Both chains are numbered sequentially from the first residue shown. The target is a DUF3764 domain-containing protein, possibly one domain of it:
MAVTFVVNYEVKDFNIWKERFESNSENRDKAGIKATPYREIQDSNKVYVIGQAPSVEILQGMFGNPKFVELMKQAGVISEPNVVLLQNS
The binder is a nanobody, and its starting sequence is:
QVQLVESGGGLVQAGGSLRLSCAASGRTDSILQMGWFRQAPGKERDIVAAISSSGDNTYYADSVKGRFTISRDNAKNTVYLQMNSLKPEDTAVYYCNARVFLLREGRLRGSWGQGTQVTVSS

Predicted starting complex, target first:
């Protein structure tokens, strides 16, 4: 069942993070994940990623993949992500 | 919650081997991945190796590729790190880590063990 997600975390440098985020689009496409990055108006290093995944299991697989976890660290993510899963009301 | 207990550390001569074990207990169904990190004095804690809960995906730091192997026994909720061809630069406190997704809290969290010392003498 498809799921909408909101993920937020803090990064060292938004511009570096965004370049890495955009360079990873092929891997997201292969997983069927669509994601749009945002940042807080008053804190450019607080990032929100809003998107859709084909299932909760696919999303959990990405977060549990050690290679993806290391890509986030290398992109400058410095806090543990908060993850909210949403459904149509 | 998830509790992690490491074992297997010790003193070994360069070129030797050690096998670390990390047993998980508690809400182990919430674990998405487990792994090993290490911290030498005055250094940041760095990843060594990690394995997804399914066992299908692994990661190794470049400095340990070909020498270390991470493996998982799901029946025992235990992860192992086989460390071969040890070098003095592998000396560190090794920490087991579990990445846990707590759906009620909407949070990815790290659970950490107490650490086990590995000392490699020349």
């Amino acid at each position: 069942m498809a799921v909408t997600f909101v993920v937020n975390y803090e990064v060292k440098d938004f511009n570096i993070w965004k370049e890495r985020f955009e360079s990873n689009s092929e891997n997201r496409d292969k997983a069927g994940i669509k994601a749009t990055p945002y940042r807080e108006i008053q804190d450019s290093n607080k990032v929100y990623v809003i998107g859709q995944a084909p299932s909760v299991e696919i999303l959990q697989g990405m977060f549990g993949n050690p290679k993806f976890v290391e890509l986030m660290k290398q992109a400058g993510v410095i806090s543990e992500p908060n993850v909210v899963l949403l459904q149509n009301s | 919650q998830v509790q992690l207990v490491e074992s297997g550390g010790g003193l070994v001569q360069a070129g030797g081997s050690l096998r670390l074990s990390c047993a998980a207990s508690g809400r182990t169904d919430s674990i998405l991945q487990m792994g090993w990190f290490r911290q030498a004095p005055g250094k940041e804690r760095d990843i060594v190796a990690a394995i997804s809960s399914s066992g299908d995906n692994t990661y190794y730091a470049d400095s340990v590729k070909g020498r270390f192997t991470i493996s998982r026994d799901n029946a025992k909720n235990t992860v192992y790190l086989q460390m071969n061809s040890l070098k003095p630069e592998d000396t560190a406190v090794y920490y087991c880590n579990a990445r846990v997704f707590l759906l009620r809290e909407g949070r990815l969290r790290g659970s950490w063990g107490q650490g086990t010392q590995v000392t490699v003498s020349s």

The binding site on the target combines a helical surface, running from Val56 to Lys73 and interrupted by a loop at Asn65, with the strand residues Asn82 to Leu85 and the loop residues Glu80 and Pro81 just before them. It is a mixed surface. Phe63, Pro66, Val69, Val83 and Leu85 offer nonpolar contacts, Glu70 and Glu80 carry negative charge, and Lys67 and Lys73 carry positive charge. In the starting model, the binder's CDR1 and CDR2 lie mainly against the helical part, while its long CDR3 reaches the strand and the neighboring loop. No laboratory measurement enters this account: the structures and the binding outcomes alike are computer predictions.

The first mutant carries G110Y, in the binder's CDR3. Gly110 has no side chain to offer and only grazes the target's Glu80. The edit brings a large predicted gain and is carried forward. Tyr110 now packs against Glu80 and Pro81, and its side chain hydrogen-bonds to the backbone of Pro81. A likely reason is that tyrosine supplies both an aromatic surface and a polar group where glycine had neither. Elsewhere, the binder's Asp46 forms a salt bridge with the target's Lys73.

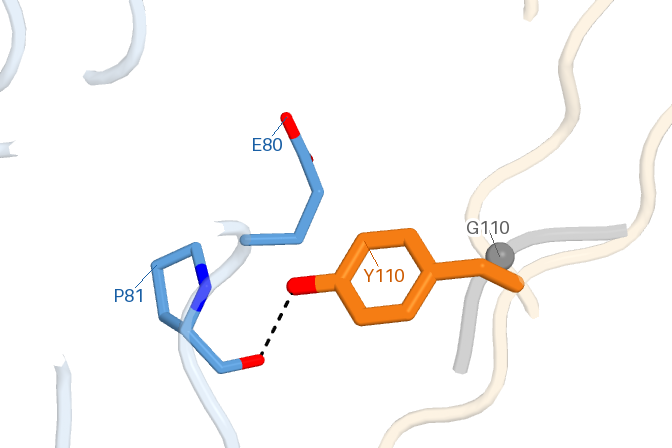
G110Y, with the old side chain in gray, the new one in orange and the target's Glu80 and Pro81 in blue. Each close-up shows one of several predicted models, with close polar atoms joined by dashes; the text follows the consensus of the predictions, so the two can differ.

Y110H returns to the same position, where Tyr110 holds Glu80 and Pro81. This mutant shows a large predicted loss, so Tyr110 stays. His110 hydrogen-bonds to Glu80, but the contacts with Pro81 are gone, as is the salt bridge between the binder's Asp46 and Lys73. The smaller ring probably does not replace what tyrosine gives at Pro81.

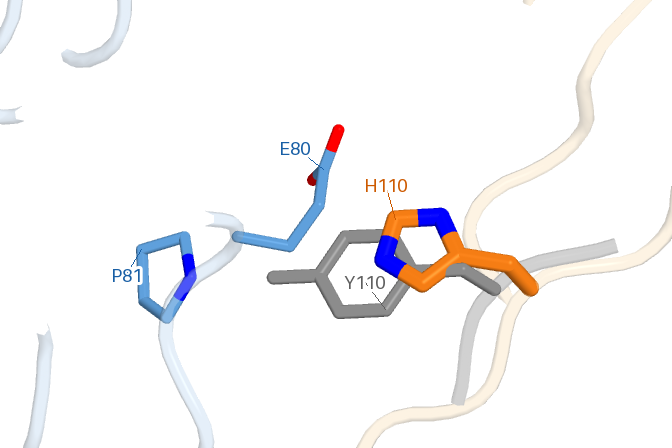
Y110H beside the target's Glu80 and Pro81.

Another mutant combines two CDR3 edits, F101L and L108Q. In the best design so far, Phe101 packs on the target's Val56, Gln60 and Leu85, while Leu108 packs on Phe63 and Val83 and pairs with Val83 through its backbone. Together the edits fall far behind in the prediction and are dropped. The model gives no reliable placement, so the new contacts cannot be read. A smaller side chain at 101 and a polar one at 108 may both suit this nonpolar surface poorly, but the pair does not show which edit matters more.

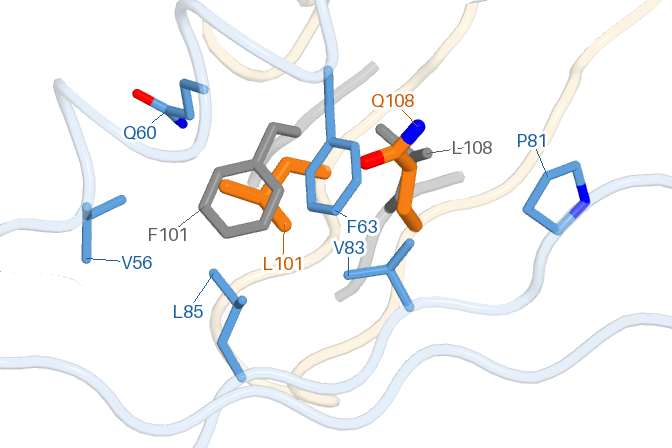
F101L and L108Q, with the target's Val56, Gln60, Phe63, Pro81, Val83 and Leu85.

With Y110L, the tyrosine that packs on Glu80 and Pro81 gives way to a nonpolar, non-aromatic side chain. The predicted loss is large, and the edit is not kept. Leu110 still packs on Glu80 but no longer engages Pro81. It has no polar group with which to replace the lost hydrogen bond, which is a plausible part of the cost.

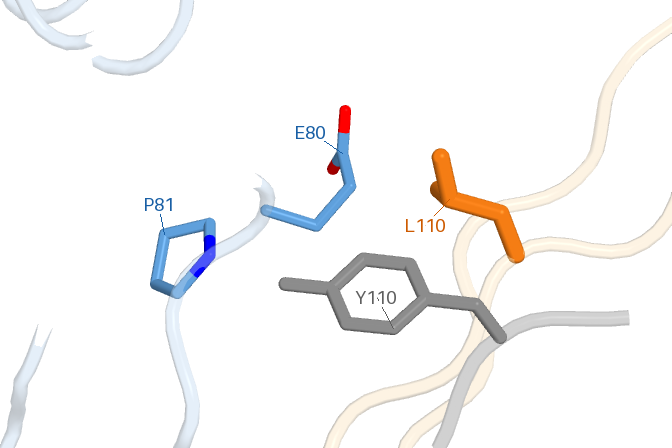
Y110L beside the target's Glu80 and Pro81.

R107K exchanges one positively charged CDR3 residue for another. Arg107 packs on the target's Val84. The mutant comes out behind in the prediction, by a clear but not extreme margin, and Arg107 remains. Lys107 loses Val84 and makes only marginal contact with Pro81 and Asn82. Positive charge alone therefore seems insufficient here.

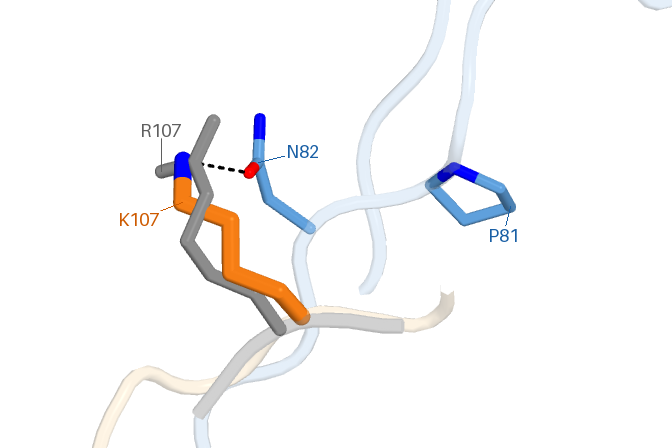
R107K beside the target's Pro81 and Asn82.

L32F in CDR1 and Y59D in CDR2 are tried together. Leu32 packs on the target's Gln60 and Gly64, and Tyr59 on Pro66 and Glu70. The result is a large predicted loss, and neither edit is retained. No dependable pose emerges. Aspartate would bring negative charge towards Glu70, a likely source of repulsion, though the contribution of L32F cannot be separated from it.

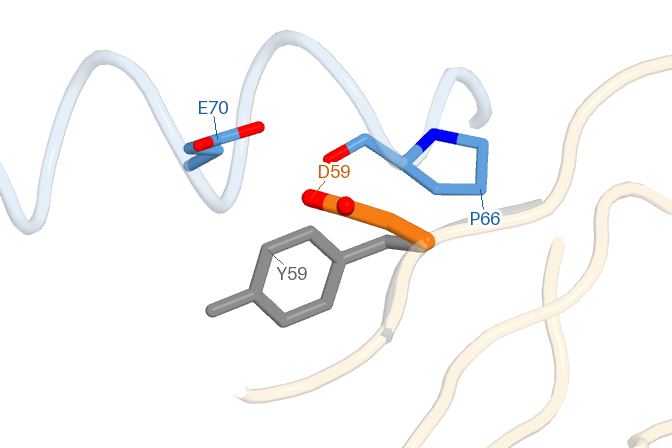
Y59D, with the target's Pro66 and Glu70.

The next pair is A50G in CDR2 and G106I in CDR3. Ala50 packs on the target's Pro66, and Gly106 forms a backbone-to-backbone hydrogen bond with Leu85. This mutant, too, ranks far behind the best design so far, which stands unchanged. Its pose is too uncertain to interpret. The bulk of isoleucine may disturb the pairing at 106, but the edits were not tested apart.

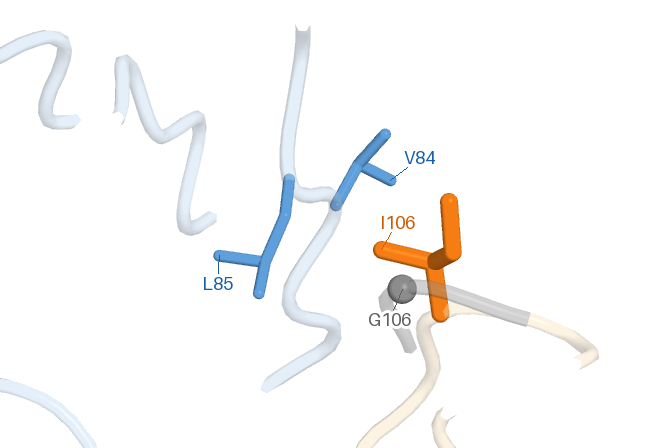
G106I, with the target's Val84 and Leu85.

R99L alters a CDR3 residue whose side chain hydrogen-bonds to the backbone of the target's Phe63 and forms a salt bridge with Glu80. The prediction puts the mutant behind, a plain loss, and Arg99 is kept. Leu99 packs on Phe63 but cannot pair with the charge on Glu80. The hydrogen bond from Tyr110 to Pro81 disappears as well.

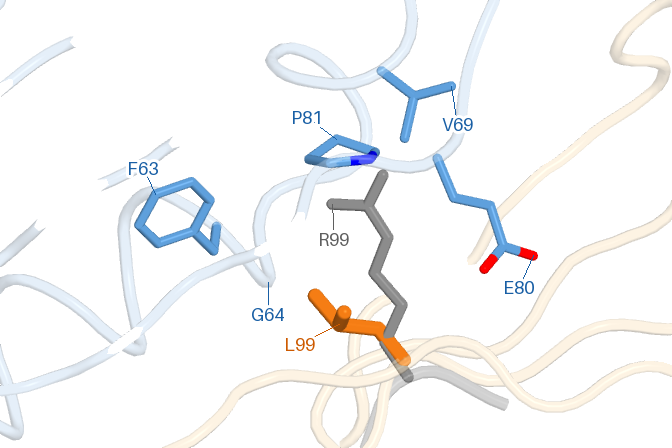
R99L among the target's Phe63, Gly64, Val69, Glu80 and Pro81.

Y110N replaces the ring of Tyr110, and its contacts with Glu80 and Pro81, with a small polar side chain. A predicted loss follows, plain rather than large, and the edit is set aside. Asn110 has only a slight contact with Glu80 and none with Pro81. Its polarity does not appear to make up for the missing aromatic surface.

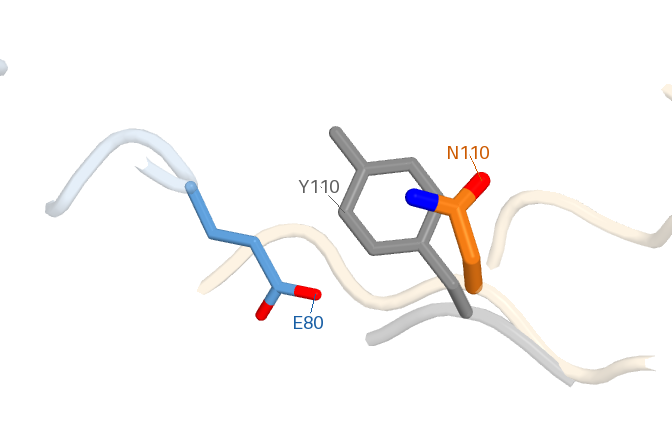
Y110N beside the target's Glu80.

R99T again removes the arginine that bonds to the backbone of Phe63 and pairs with Glu80, this time for a short polar residue. The predicted loss is large, so Arg99 stays in place. Thr99 comes only marginally close to Phe63 and Val69. It has neither the length nor the charge of arginine, which probably accounts for part of the loss.

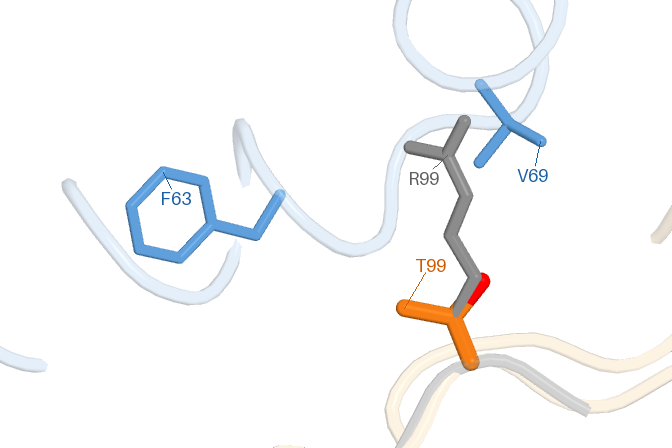
R99T beside the target's Phe63 and Val69.

Y59H is tested alone at the CDR2 position where Tyr59 packs on Pro66 and Glu70. It falls far behind in the prediction and is rejected. Yet His59 still packs on both residues and even gains a hydrogen bond to Glu70. These local contacts do not explain the result. Other contacts shift, including the loss of the hydrogen bond from the binder's Gln33 to the backbone of Gly64, but their share in the outcome is unknown.

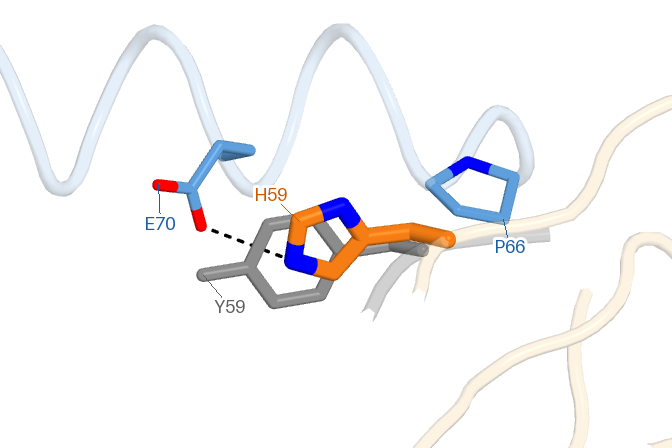
Y59H, with the target's Pro66 and Glu70.

Y110F keeps an aromatic ring at 110 but removes the hydroxyl group of the tyrosine that contacts Glu80 and Pro81. Here the predicted loss is large, and Tyr110 is retained. Phe110 makes a hydrogen bond to Glu80 through its own backbone, while the packing on Glu80 and Pro81 is lost. An aromatic ring without the polar group is apparently not enough.

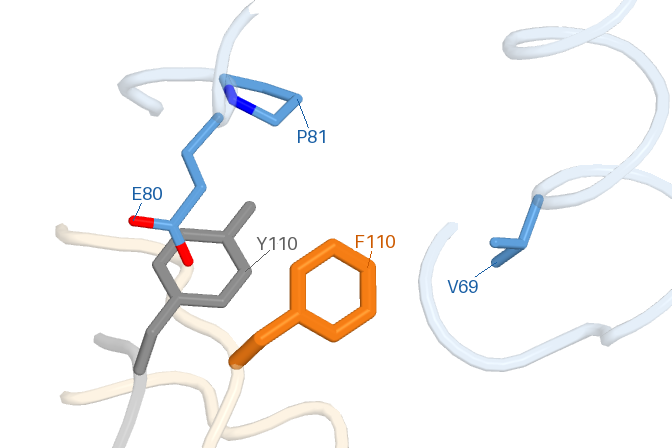
Y110F, with the target's Val69, Glu80 and Pro81.

R99F puts a large aromatic residue in place of the arginine bound to Phe63 and Glu80. The mutant is far behind in the prediction and is not carried forward. Phe99 packs on Phe63, but the salt bridge with Glu80 is gone. Nonpolar contact seems a poor substitute for the lost charge pairing.

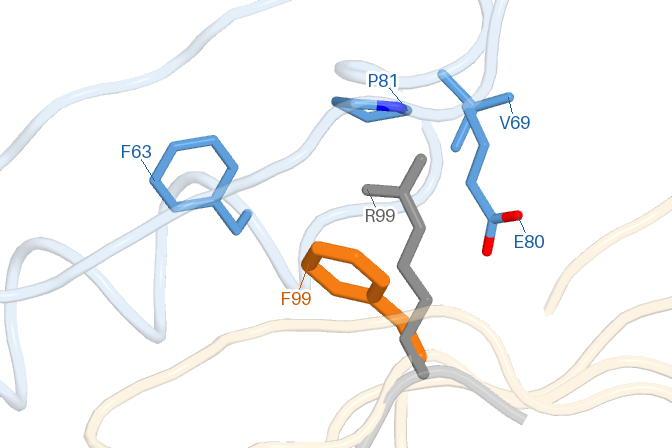
R99F among the target's Phe63, Val69, Glu80 and Pro81.

Y110S leaves only a small hydroxyl-bearing side chain where Tyr110 touches Glu80 and Pro81. The outcome is a plain predicted loss, and the best design so far is unchanged. Ser110 hydrogen-bonds to Glu80 but does not reach Pro81. A polar group without the ring also appears inadequate.

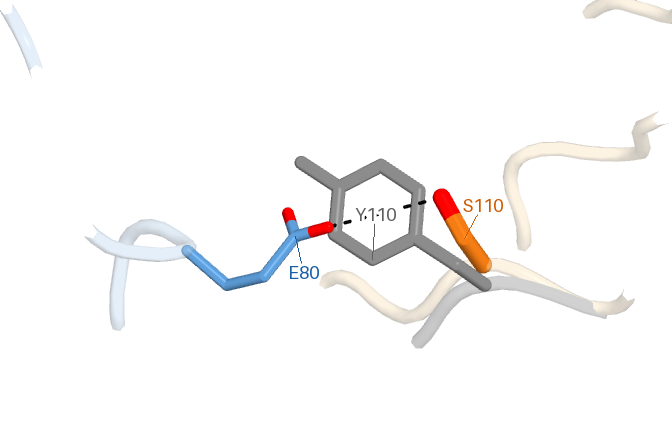
Y110S beside the target's Glu80.

N57S shortens a polar CDR2 side chain that packs on the target's Pro66. The mutant comes out ahead, a plain predicted gain, and Ser57 joins Tyr110 in the best design so far. Ser57 keeps the packing on Pro66 and adds a hydrogen bond to Asn65. A smaller polar residue may simply fit better in this spot.

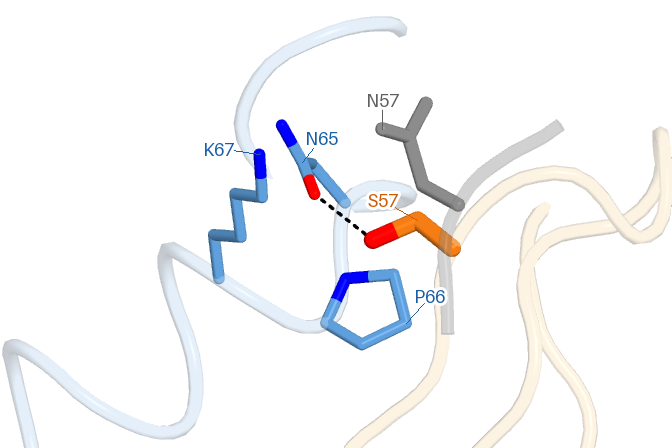
N57S, with the target's Asn65, Pro66 and Lys67.

L103R introduces positive charge in CDR3, where Leu103 packs on the target's Val56. The prediction shows a plain loss, and Leu103 is kept. Arg103 still packs on Val56 and gains a salt bridge with the target's Glu57, so its own contacts give no reason for the decline. The binder's Phe37 does lose its packing on Glu80, though whether that matters is unclear.

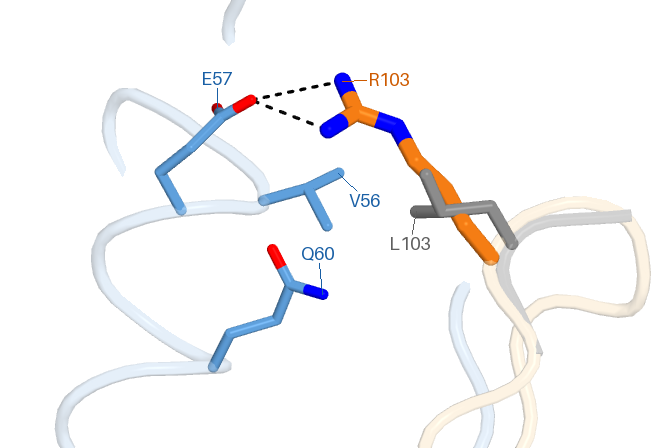
L103R, with the target's Val56, Glu57 and Gln60.

S52D adds negative charge in CDR2, where Ser52 packs on Pro66. This produces a large predicted loss, and Ser52 remains. Asp52 still packs on Pro66, but the hydrogen bond between Ser57 and Asn65 disappears. A charged group against a nonpolar proline is a plausible mismatch.

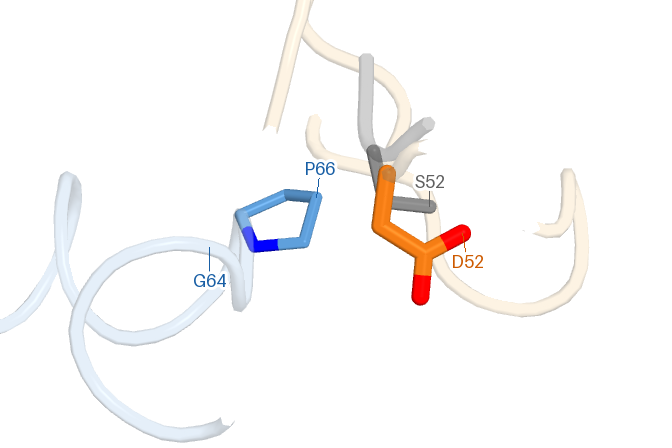
S52D, with the target's Gly64 and Pro66.

Q33M in CDR1 and S53A in CDR2 are made together. Gln33 packs on the target's Gly64 and hydrogen-bonds to its backbone, whereas Ser53 has no steady contact with the target. The pair brings a plain predicted gain, and both edits are carried forward. Met33 packs on Gly64, Pro66 and Val69, while Ala53 still makes no steady contact. The broader nonpolar contact at 33 is a likely contributor, but S53A cannot be excluded.

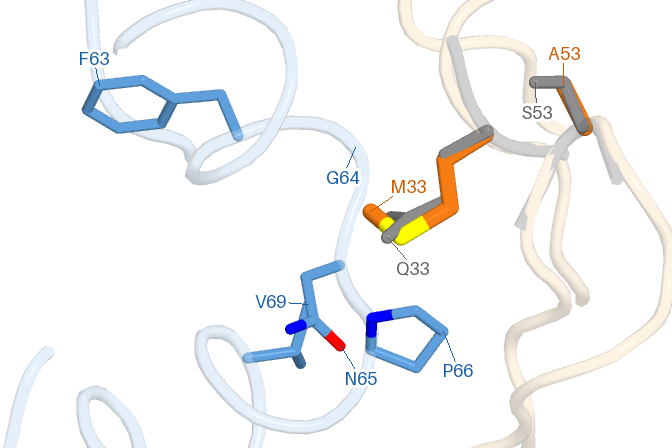
Q33M and S53A, with the target's Phe63, Gly64, Asn65, Pro66 and Val69.

V100A trims a CDR3 side chain that has no steady contact with the target. The mutant is level with the best design so far in the prediction, and Val100 is kept. Ala100 makes no steady contact either, which fits the absence of a clear change.

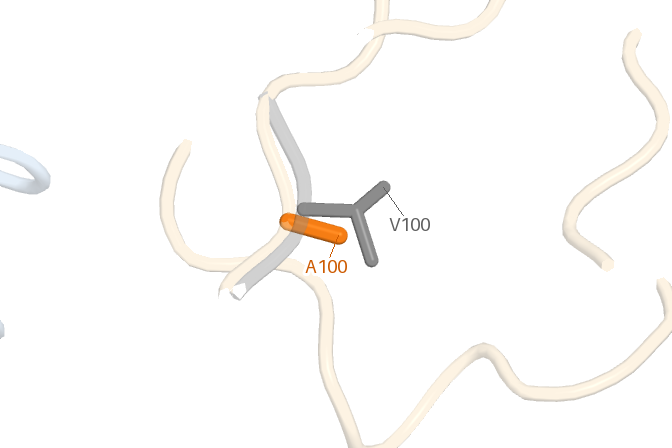
V100A, with no target residue close enough to be drawn.

The overall best design therefore carries Q33M, S53A, N57S and G110Y, and is predicted to bind far better than the start:
QVQLVESGGGLVQAGGSLRLSCAASGRTDSILMMGWFRQAPGKERDIVAAISASGDSTYYADSVKGRFTISRDNAKNTVYLQMNSLKPEDTAVYYCNARVFLLREGRLRYSWGQGTQVTVSS

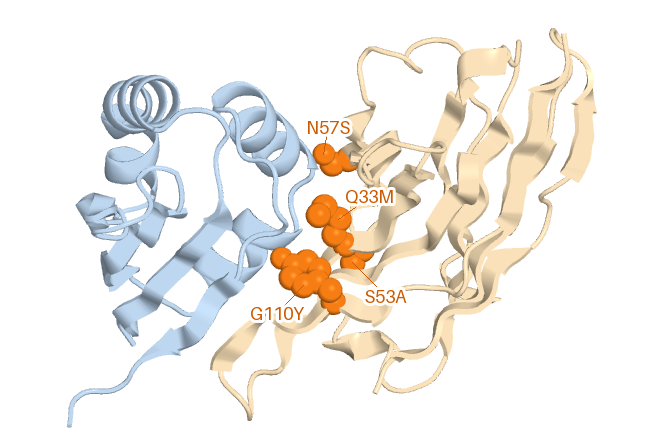
The whole final complex, with the target in pale blue, the binder in pale orange and the side chains that differ from the start as orange spheres.

The predictions favor a binder that meets each part of this site with a different chemistry. At 110, beside Glu80 and Pro81, they favor tyrosine, which joins an aromatic ring to a polar group; glycine, histidine, leucine, asparagine, phenylalanine and serine all rank lower. At 99, they favor arginine, which reaches the backbone of Phe63 and pairs with Glu80; leucine, threonine and phenylalanine lose that charge pairing. Arg107 is preferred to lysine beside Val84, so size and shape seem to count there as well as charge.

Around Pro66, the favored pattern is a small polar Ser57, an uncharged Ser52 and an aromatic Tyr59. Met33 adds nonpolar contact with Gly64, Pro66 and Val69, although its benefit was seen only together with S53A. Leu103 is preferred to arginine at Val56, even though arginine gains a salt bridge. Phe101 and Leu108 cover nonpolar parts of the site, and Leu32, Ala50 and Gly106 also make contacts, but the edits at these five positions were tried only in combinations, so their individual needs remain uncertain.

What the predictions advise against is losing the charge at 99, giving up either the ring or the polar group at 110, or adding negative charge at 52. They also caution against judging an edit by a single new contact: H59 and R103 each gain one and still fall behind.